User: How does this 75-residue minibinder sit on its target, a MarR family transcriptional regulator from Burkholderiales?

Starting design: SAEEKYEDLLEWLQQIFGDPEVIAFSNEAHRALDAGEPPSDVEELRRLIESIDDPAVRAYGREMLAAFEAARRAQ

Target: MSPRPPTPEFYTADSFTKEPSIGWLLRQIKQSMICQADKLLGAHDLTHAQWAPMLRLRFHGPMSSAALARELAMDGGAMTRLLDRLEAKNLVQRERSTEDRRVVMVSLTDHGQNAMARAPAVLSQVSNEHLAGFTHEEFRTLIGLLQRVVANGQAIRDGGNASDSSSLSCSTEDDS

Here is the predicted structure of the unmutated complex.
């Protein structure tokens, strides 16, 4: 297994705010895609926060409420409130797992399935609109580059070697 | 309902920004609702919406806030 490639110095403390950051660019893209998707799905009275978990349920089938919260980076309490609203609209249903009663499983109702029937087409449209003018090669290159950034982030969380230095402590002055 | 529109706006802002501070703000607001407190942070919602760089996204946020405020006045 190869060692992790060296960390570059593309950004420095002196220059960080002067260059478009990948973080700022990703935020702009995410905000634009969410807004456009919400507009196109708005006729179905669904926001991003609502249709995102339903989309997962449509493609993966029933999921635990905890797994949904983790995948959407939502606090468990916020997920529970959202699921309450979706259940009140008869879009989802919840039941405790027979295998582990601590687990609450969430699934789409028939009404929820129908409400989400257009979501794949809408999301494809939103994505393609943001890729207007790209060649197929440019699209493949972009996806590959973004996947490498995702993989680097996962490696940081899984390995921790680059961040295992004992010198990372940021304690206040406390040498009493 | 006004409460439902408020919660939709909180969750939308949480997703739009994704920052830990906005997520914490949203969680605090949800806890206040659970405690029976009425929605109270309209000026902070407005400030967050106005900080959005993309004019079309900002306009969408303004529409959500306006819908909440209208629903609140009708109650």
């Amino acid at each position: 297994m190869s060692p992790r490639p060296p960390t570059p110095e593309f950004y420095t403390a002196d220059s960080f705010t002067k260059e478009p950051s990948i973080g700022w660019l990703l935020r702009q893209i995410k905000q634009s895609m969410i807004c456009q998707a919400d507009k196109l799905l708005g006729a179905h009275d669904l926001t991003h926060a609502q249709w995102a978990p339903m989309l997962r349920l449509r493609f993966h089938g029933p999921m635990s409420s905890a797994a949904l919260a983790r995948e959407l980076a939502m606090d468990g309490g916020a997920m529970t409130r959202l699921l309450d609203r979706l259940e009140a609209k008869n879009l989802v249903q919840r039941e405790r797992s027979t295998e582990d009663r601590r687990v609450v499983m969430v699934s789409l109702t028939d009404h929820g399935q129908n409400a989400m029937a257009r979501a794949p087409a809408v999301l494809s449209q939103v994505s393609n609109e943001h890729l207007a003018g790209f060649t197929h090669e440019e699209f493949r290159t972009l996806i590959g580059l973004l996947q490498r950034v995702v993989a680097n982030g996962q490696a940081i969380r899984d390995g921790g070697n680059a961040s295992d230095s004992s010198s990372l402590s940021c304690s206040t002055e406390d040498d009493s | 309902s006004a409460e439902e529109k408020y919660e939709d706006l909180l969750e939308w802002l949480q997703q739009i920004f994704g920052d830990p501070e906005v997520i914490a703000f949203s969680n605090e607001a949800h806890r206040a609702l659970d405690a029976g407190e009425p929605p109270s942070d309209v000026e902070e919602l407005r400030r967050l919406i106005e900080s959005i760089d993309d004019p079309a996204v900002r306009a969408y946020g303004r529409e959500m806030l306006a819908a909440f405020e209208a629903a609140r006045r009708a109650q």

Model: The binder's first helix pairs acidic side chains with target R81, R85 and K89, while its W12, Q15 and I16 reach target K30, Q31, I34, D38 and H48. The second helix meets target D75 and R81, and the fourth lies along target Q31, C35, D38 and K39. All structures and effects on binding described here come from computational prediction, not from experiments.

User: What does changing the binder's first helix with E11I do?

Model: E11I is predicted to improve binding greatly. The glutamate forms a salt bridge with target R85, whereas isoleucine nestles against target A49, M74 and L82. Covering this nonpolar patch is probably worth more than the charge pair, especially as binder E7 and D8 also engage that arginine. This candidate becomes the baseline, the design on which changes are made and judged.

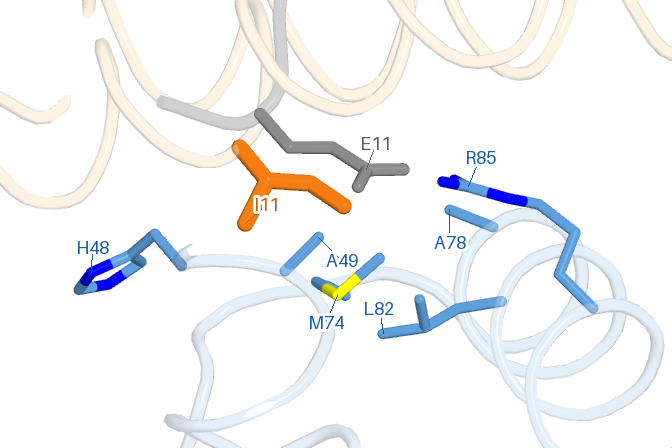
E11I, with the old side chain in gray, the new one in orange, and target residues including A49, M74, L82 and R85 in blue. Dashes in these pictures mark polar contacts in a single prediction; a bond that most other predictions lack is treated as absent in the text.

User: What about D8S, one turn away?

Model: With D8S, the candidate is predicted to bind more weakly. Aspartate rests against target T47 and pairs with R85, while the small, uncharged serine only grazes target T47, H48 and A49. Binder E3 picks up a salt bridge to target R85, but that apparently does not compensate. The binder keeps D8.

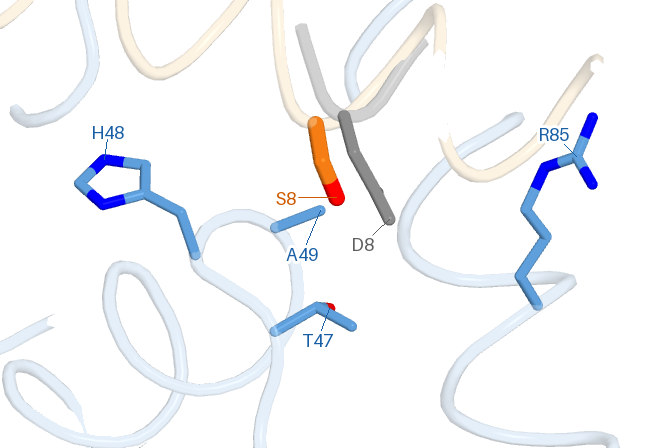
D8S beside target T47, H48, A49 and R85.

User: How does Y60R fare in the fourth helix?

Model: It is predicted to be deleterious. Tyrosine lies across target C35, D38 and K39, and arginine scarcely reaches the first two. Although arginine could in principle pair with target D38, no such bridge appears, so a broad ring seems better suited here. Tyrosine stays.

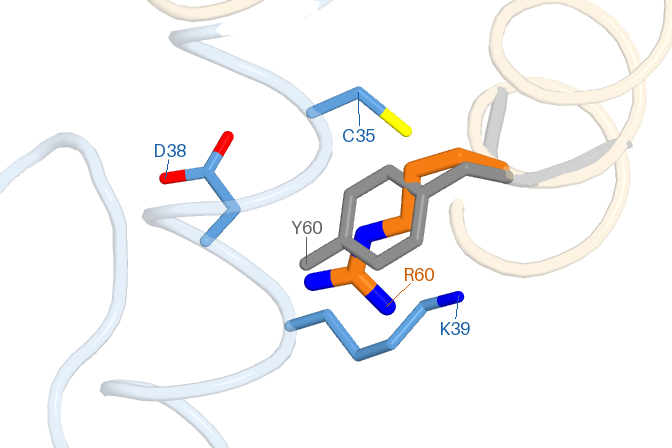
Y60R with target C35, D38 and K39.

User: And I16E together with V57I?

Model: The modelled interface deteriorates sharply, and both changes are dropped. In the baseline, binder I16 touches target Q31 and I34, with a backbone hydrogen bond to the former, and binder V57 touches target Q31 and C35. The candidate cannot be placed reliably, so its contacts are unknown. A charge beside nonpolar target I34 is a plausible cost, but the two changes cannot be separated.

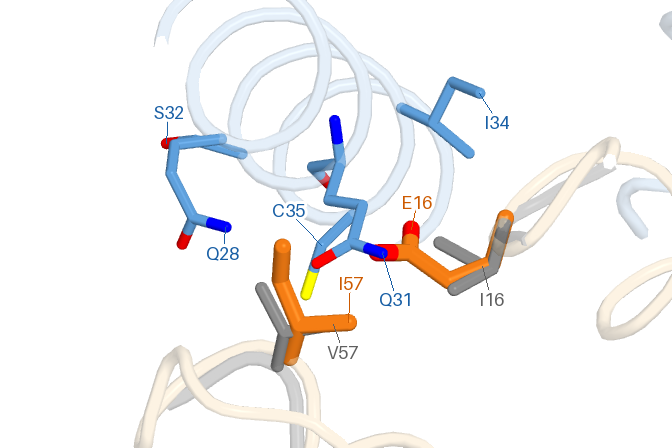
I16E and V57I, overlaid on the baseline pose near target Q31, I34 and C35.

User: What happens with D53E, in a binder loop?

Model: D53E is predicted to be neutral. Either acid hydrogen-bonds to target W24, suggesting that the loop accommodates an extra methylene without gaining from it. The baseline is unchanged.

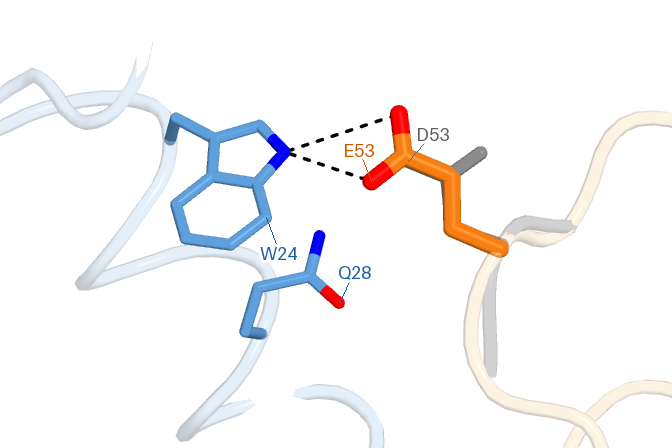
D53E near target W24 and Q28.

User: How about I16P with L33R?

Model: This candidate is predicted to bind far more weakly and is set aside. The original isoleucine contacts target Q31 and I34, and the leucine leans on target R81, but no dependable arrangement emerges for their replacements. Proline could distort the first helix, and arginine could repel target R81. Either or both may be responsible.

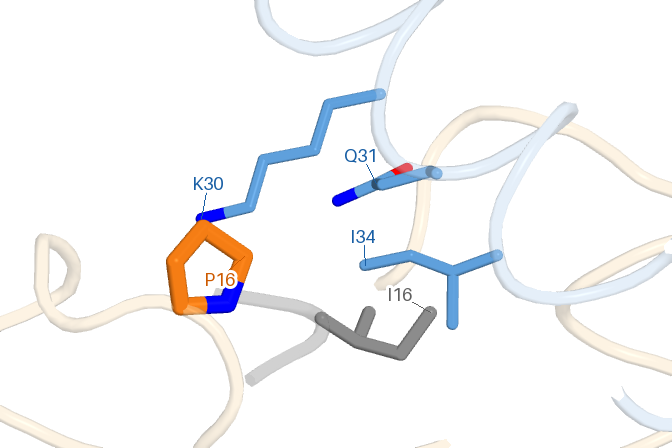
I16P, overlaid on the baseline pose near target K30, Q31 and I34.

User: What do N27Q and L33Q do in the second helix?

Model: Together they are predicted to impair binding severely. Binder N27 sits against target D75 and hydrogen-bonds to its backbone, while the longer glutamine hardly makes contact. Binder Q33 preserves the leucine's contact with target R81 and adds a hydrogen bond. That makes position 27 the likelier cause, though it is not isolated. Neither change is kept.

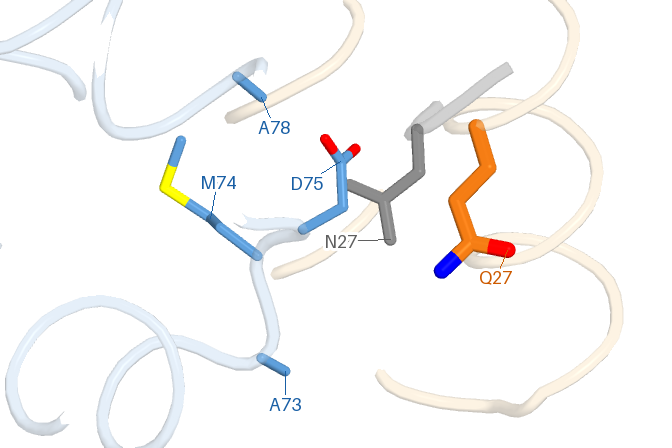
N27Q beside target A73, M74, D75 and A78.

User: And Q15E combined with A56E?

Model: The modelled interface improves. Binder E15 retains glutamine's backbone hydrogen bond to target K30 and contact with H48, adding a salt bridge to that lysine and contact with target I34. Where binder A56 only brushes the surface, E56 hydrogen-bonds to target Q36 and pairs with K39. Each new acid finds a lysine, so either could supply the gain. Both enter the baseline.

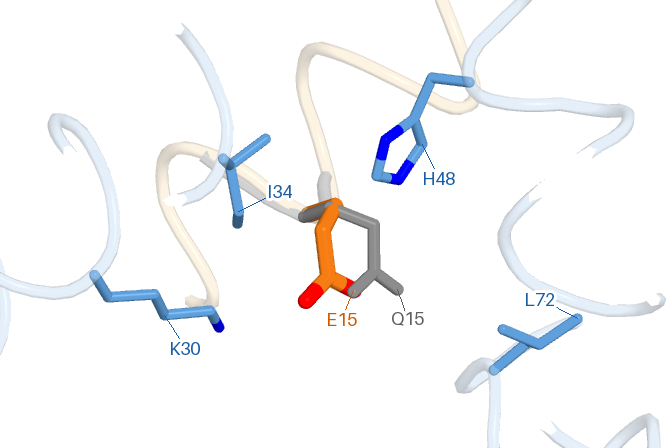
Q15E among target K30, I34, H48 and L72.

User: What comes of R31Y plus D54E?

Model: The pair is predicted to be deleterious. Binder R31 forms a salt bridge with target D75, whereas tyrosine finds no lasting partner. Binder D54 only skims target Q28 and S32, and glutamate there holds no stable contact. Binder N27 also loses its hydrogen bond to the backbone of target A73. A looser hold on this target loop may explain the result, and the baseline stands.

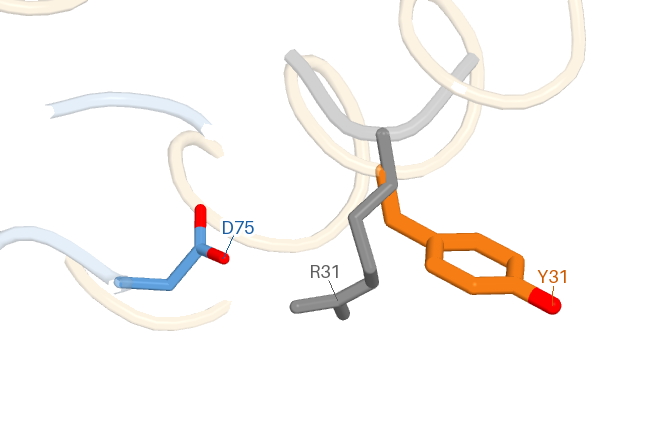
R31Y with target D75.

User: How does the candidate with N27F and V57M compare?

Model: It is predicted to bind much more weakly and is not adopted. Phenylalanine still touches target D75 but cannot make asparagine's hydrogen bonds to the backbone of target A73 and D75. Binder R31 loses its salt bridge too. Methionine meets target Q31 and C35 just as valine does, so suspicion falls on N27F, without clearing V57M.

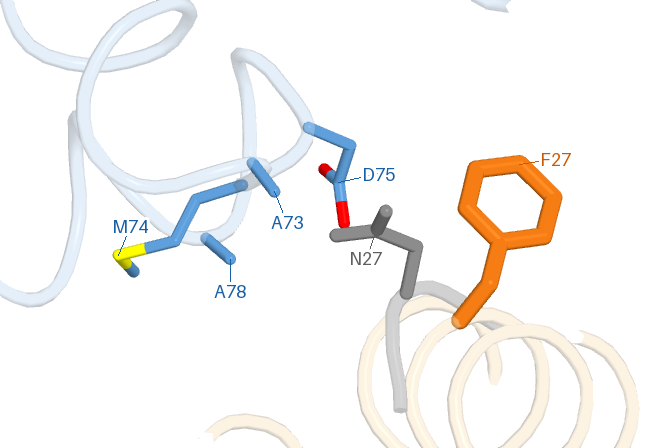
N27F near target A73, M74, D75 and A78.

User: What about G18V with D34E?

Model: These changes are predicted to impair binding. Valine sits more fully against target K30 than glycine does, but binder E15 loses its backbone hydrogen bond to that lysine. Binder E34 touches target G77 and R81, yet lacks aspartate's salt bridge to the arginine. Lost polar contacts or a loop strained by losing glycine could each contribute. Neither change carries forward.

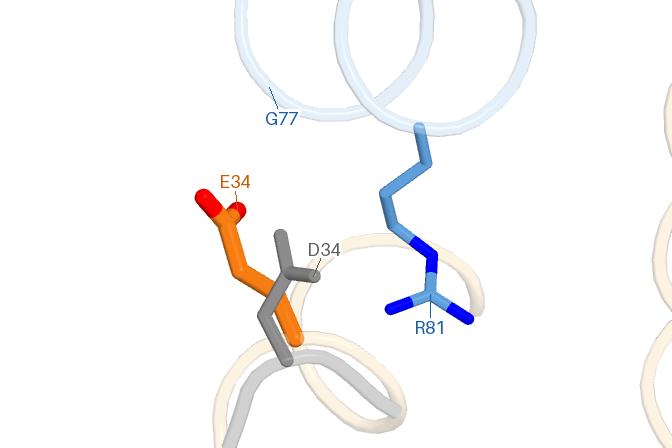
D34E beside target G77 and R81.

User: And N27Y by itself?

Model: The modelled interface deteriorates, so asparagine stays. Tyrosine maintains contact with target M74 and D75, but both hydrogen bonds to the target backbone disappear, as does binder R31's salt bridge. This single change supports the inference that the site favors a short amide, which also fits the glutamine and phenylalanine candidates.

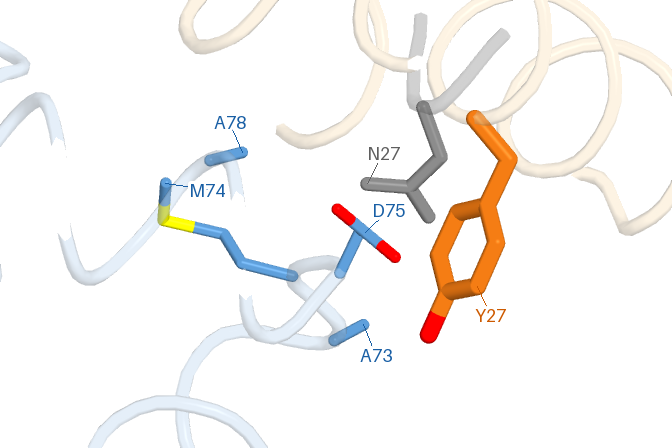
N27Y with target A73, M74, D75 and A78.

User: What does E4D do near the binder's N-terminus?

Model: Predicted binding is essentially unchanged. Glutamate rests on target R85, and aspartate adds a salt bridge and a backbone hydrogen bond to the same residue. The contacts do not explain why this brings no gain. The baseline remains as it is.

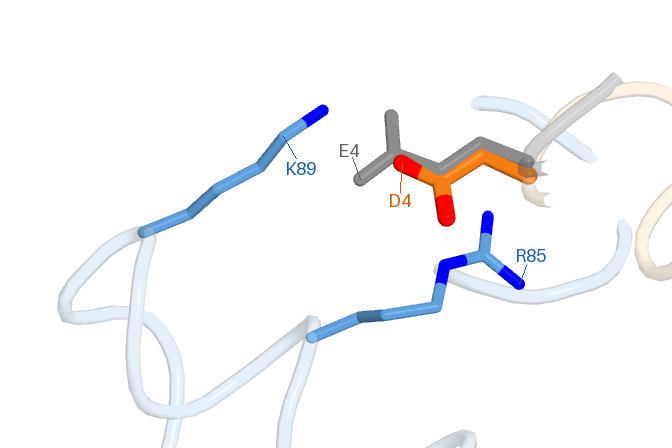
E4D near target R85 and K89.

User: What if E4D comes with D34V?

Model: That candidate is predicted to bind more tightly. Binder D4 now forms salt bridges with both target R81 and R85. Valine keeps position 34 against target R81 without the old salt bridge, and binder E3 also loses its bridge there. Since E4D alone is neutral, D34V appears to matter, alone or in combination, perhaps by easing the crowding of acids around one arginine. Both changes join the baseline.

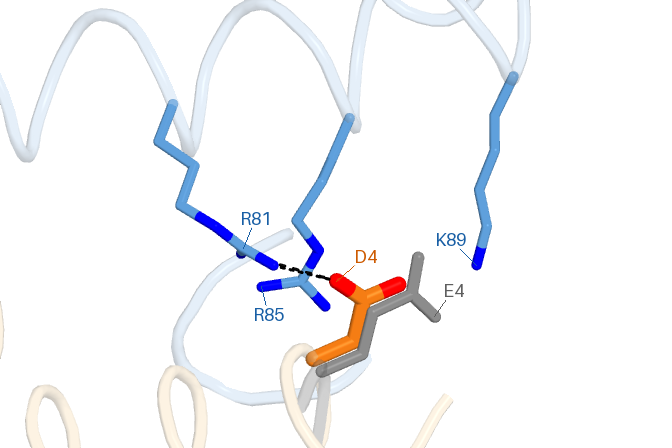
E4D with target R81, R85 and K89.

User: How does H30N fare?

Model: It is predicted to be neutral. Histidine and asparagine both lie against target A78, so that contact does not seem to require a ring. A few contacts are gained and lost elsewhere, and the baseline keeps histidine.

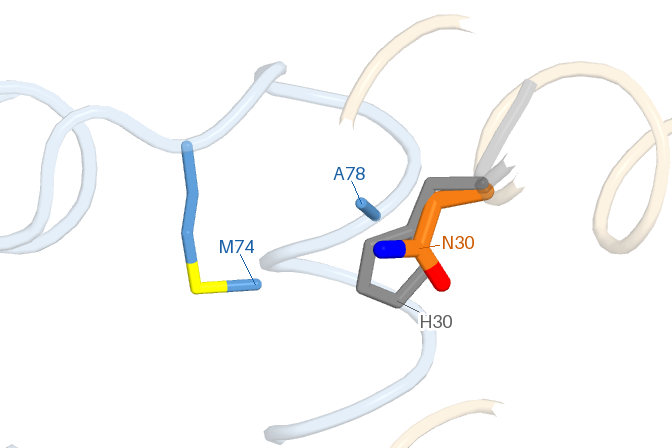
H30N beside target M74 and A78.

User: And I23L together with E56F?

Model: Weaker binding is predicted, and neither change is retained. Leucine touches target A73 as isoleucine does, although nearby binder N27 loses its hydrogen bond to that residue's backbone. Phenylalanine covers target C35, Q36 and K39 but gives up glutamate's hydrogen bond and salt bridge. Nonpolar contact may not repay these polar losses, though each change's share is unknown.

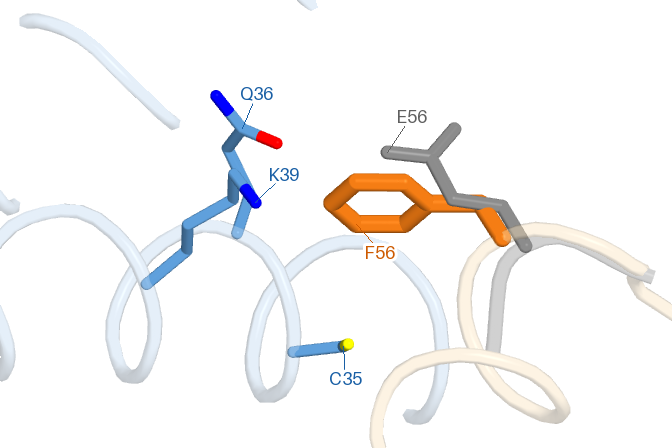
E56F against target C35, Q36 and K39.

User: Which design comes out best overall, and what does this target want from a binder?

Model: The best carries E4D, E11I, Q15E, D34V and A56E. Its interface is modelled with confidence, and it is predicted to bind far more tightly than the starting design.

Final design: SAEDKYEDLLIWLQEIFGDPEVIAFSNEAHRALVAGEPPSDVEELRRLIESIDDPEVRAYGREMLAAFEAARRAQ

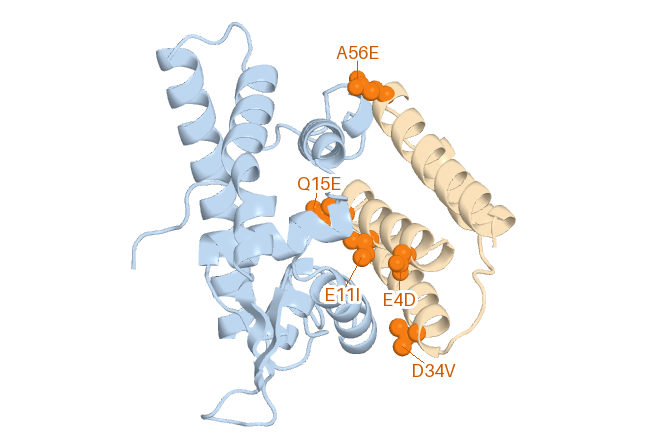
The whole final complex, with the target in pale blue, the binder in pale orange and side chains that differ from the start as orange spheres.

The predictions favor nonpolar anchors flanked by acids. The clearest gain comes from isoleucine at binder position 11, against target A49, M74 and L82. Binder I16, V57 and aromatic Y60 cover the target helix running from Q31 to K39. Acids at binder positions 4, 7 and 8 engage the target's R81 and R85 patch, while glutamates at 15 and 56, favored as a pair, meet target K30 and K39. Not every salt bridge is needed, since valine serves at binder position 34 alongside D4. The target loop from A73 to D75 is best matched by binder N27, which bonds to its backbone, supported by binder R31.

The predictions argue against serine at binder position 8, arginine at 60 and larger side chains at 27. Less certainly, because the evidence comes from paired changes, they also discourage glutamate or proline at 16 and aromatic replacements for the charged residues at 31 and 56.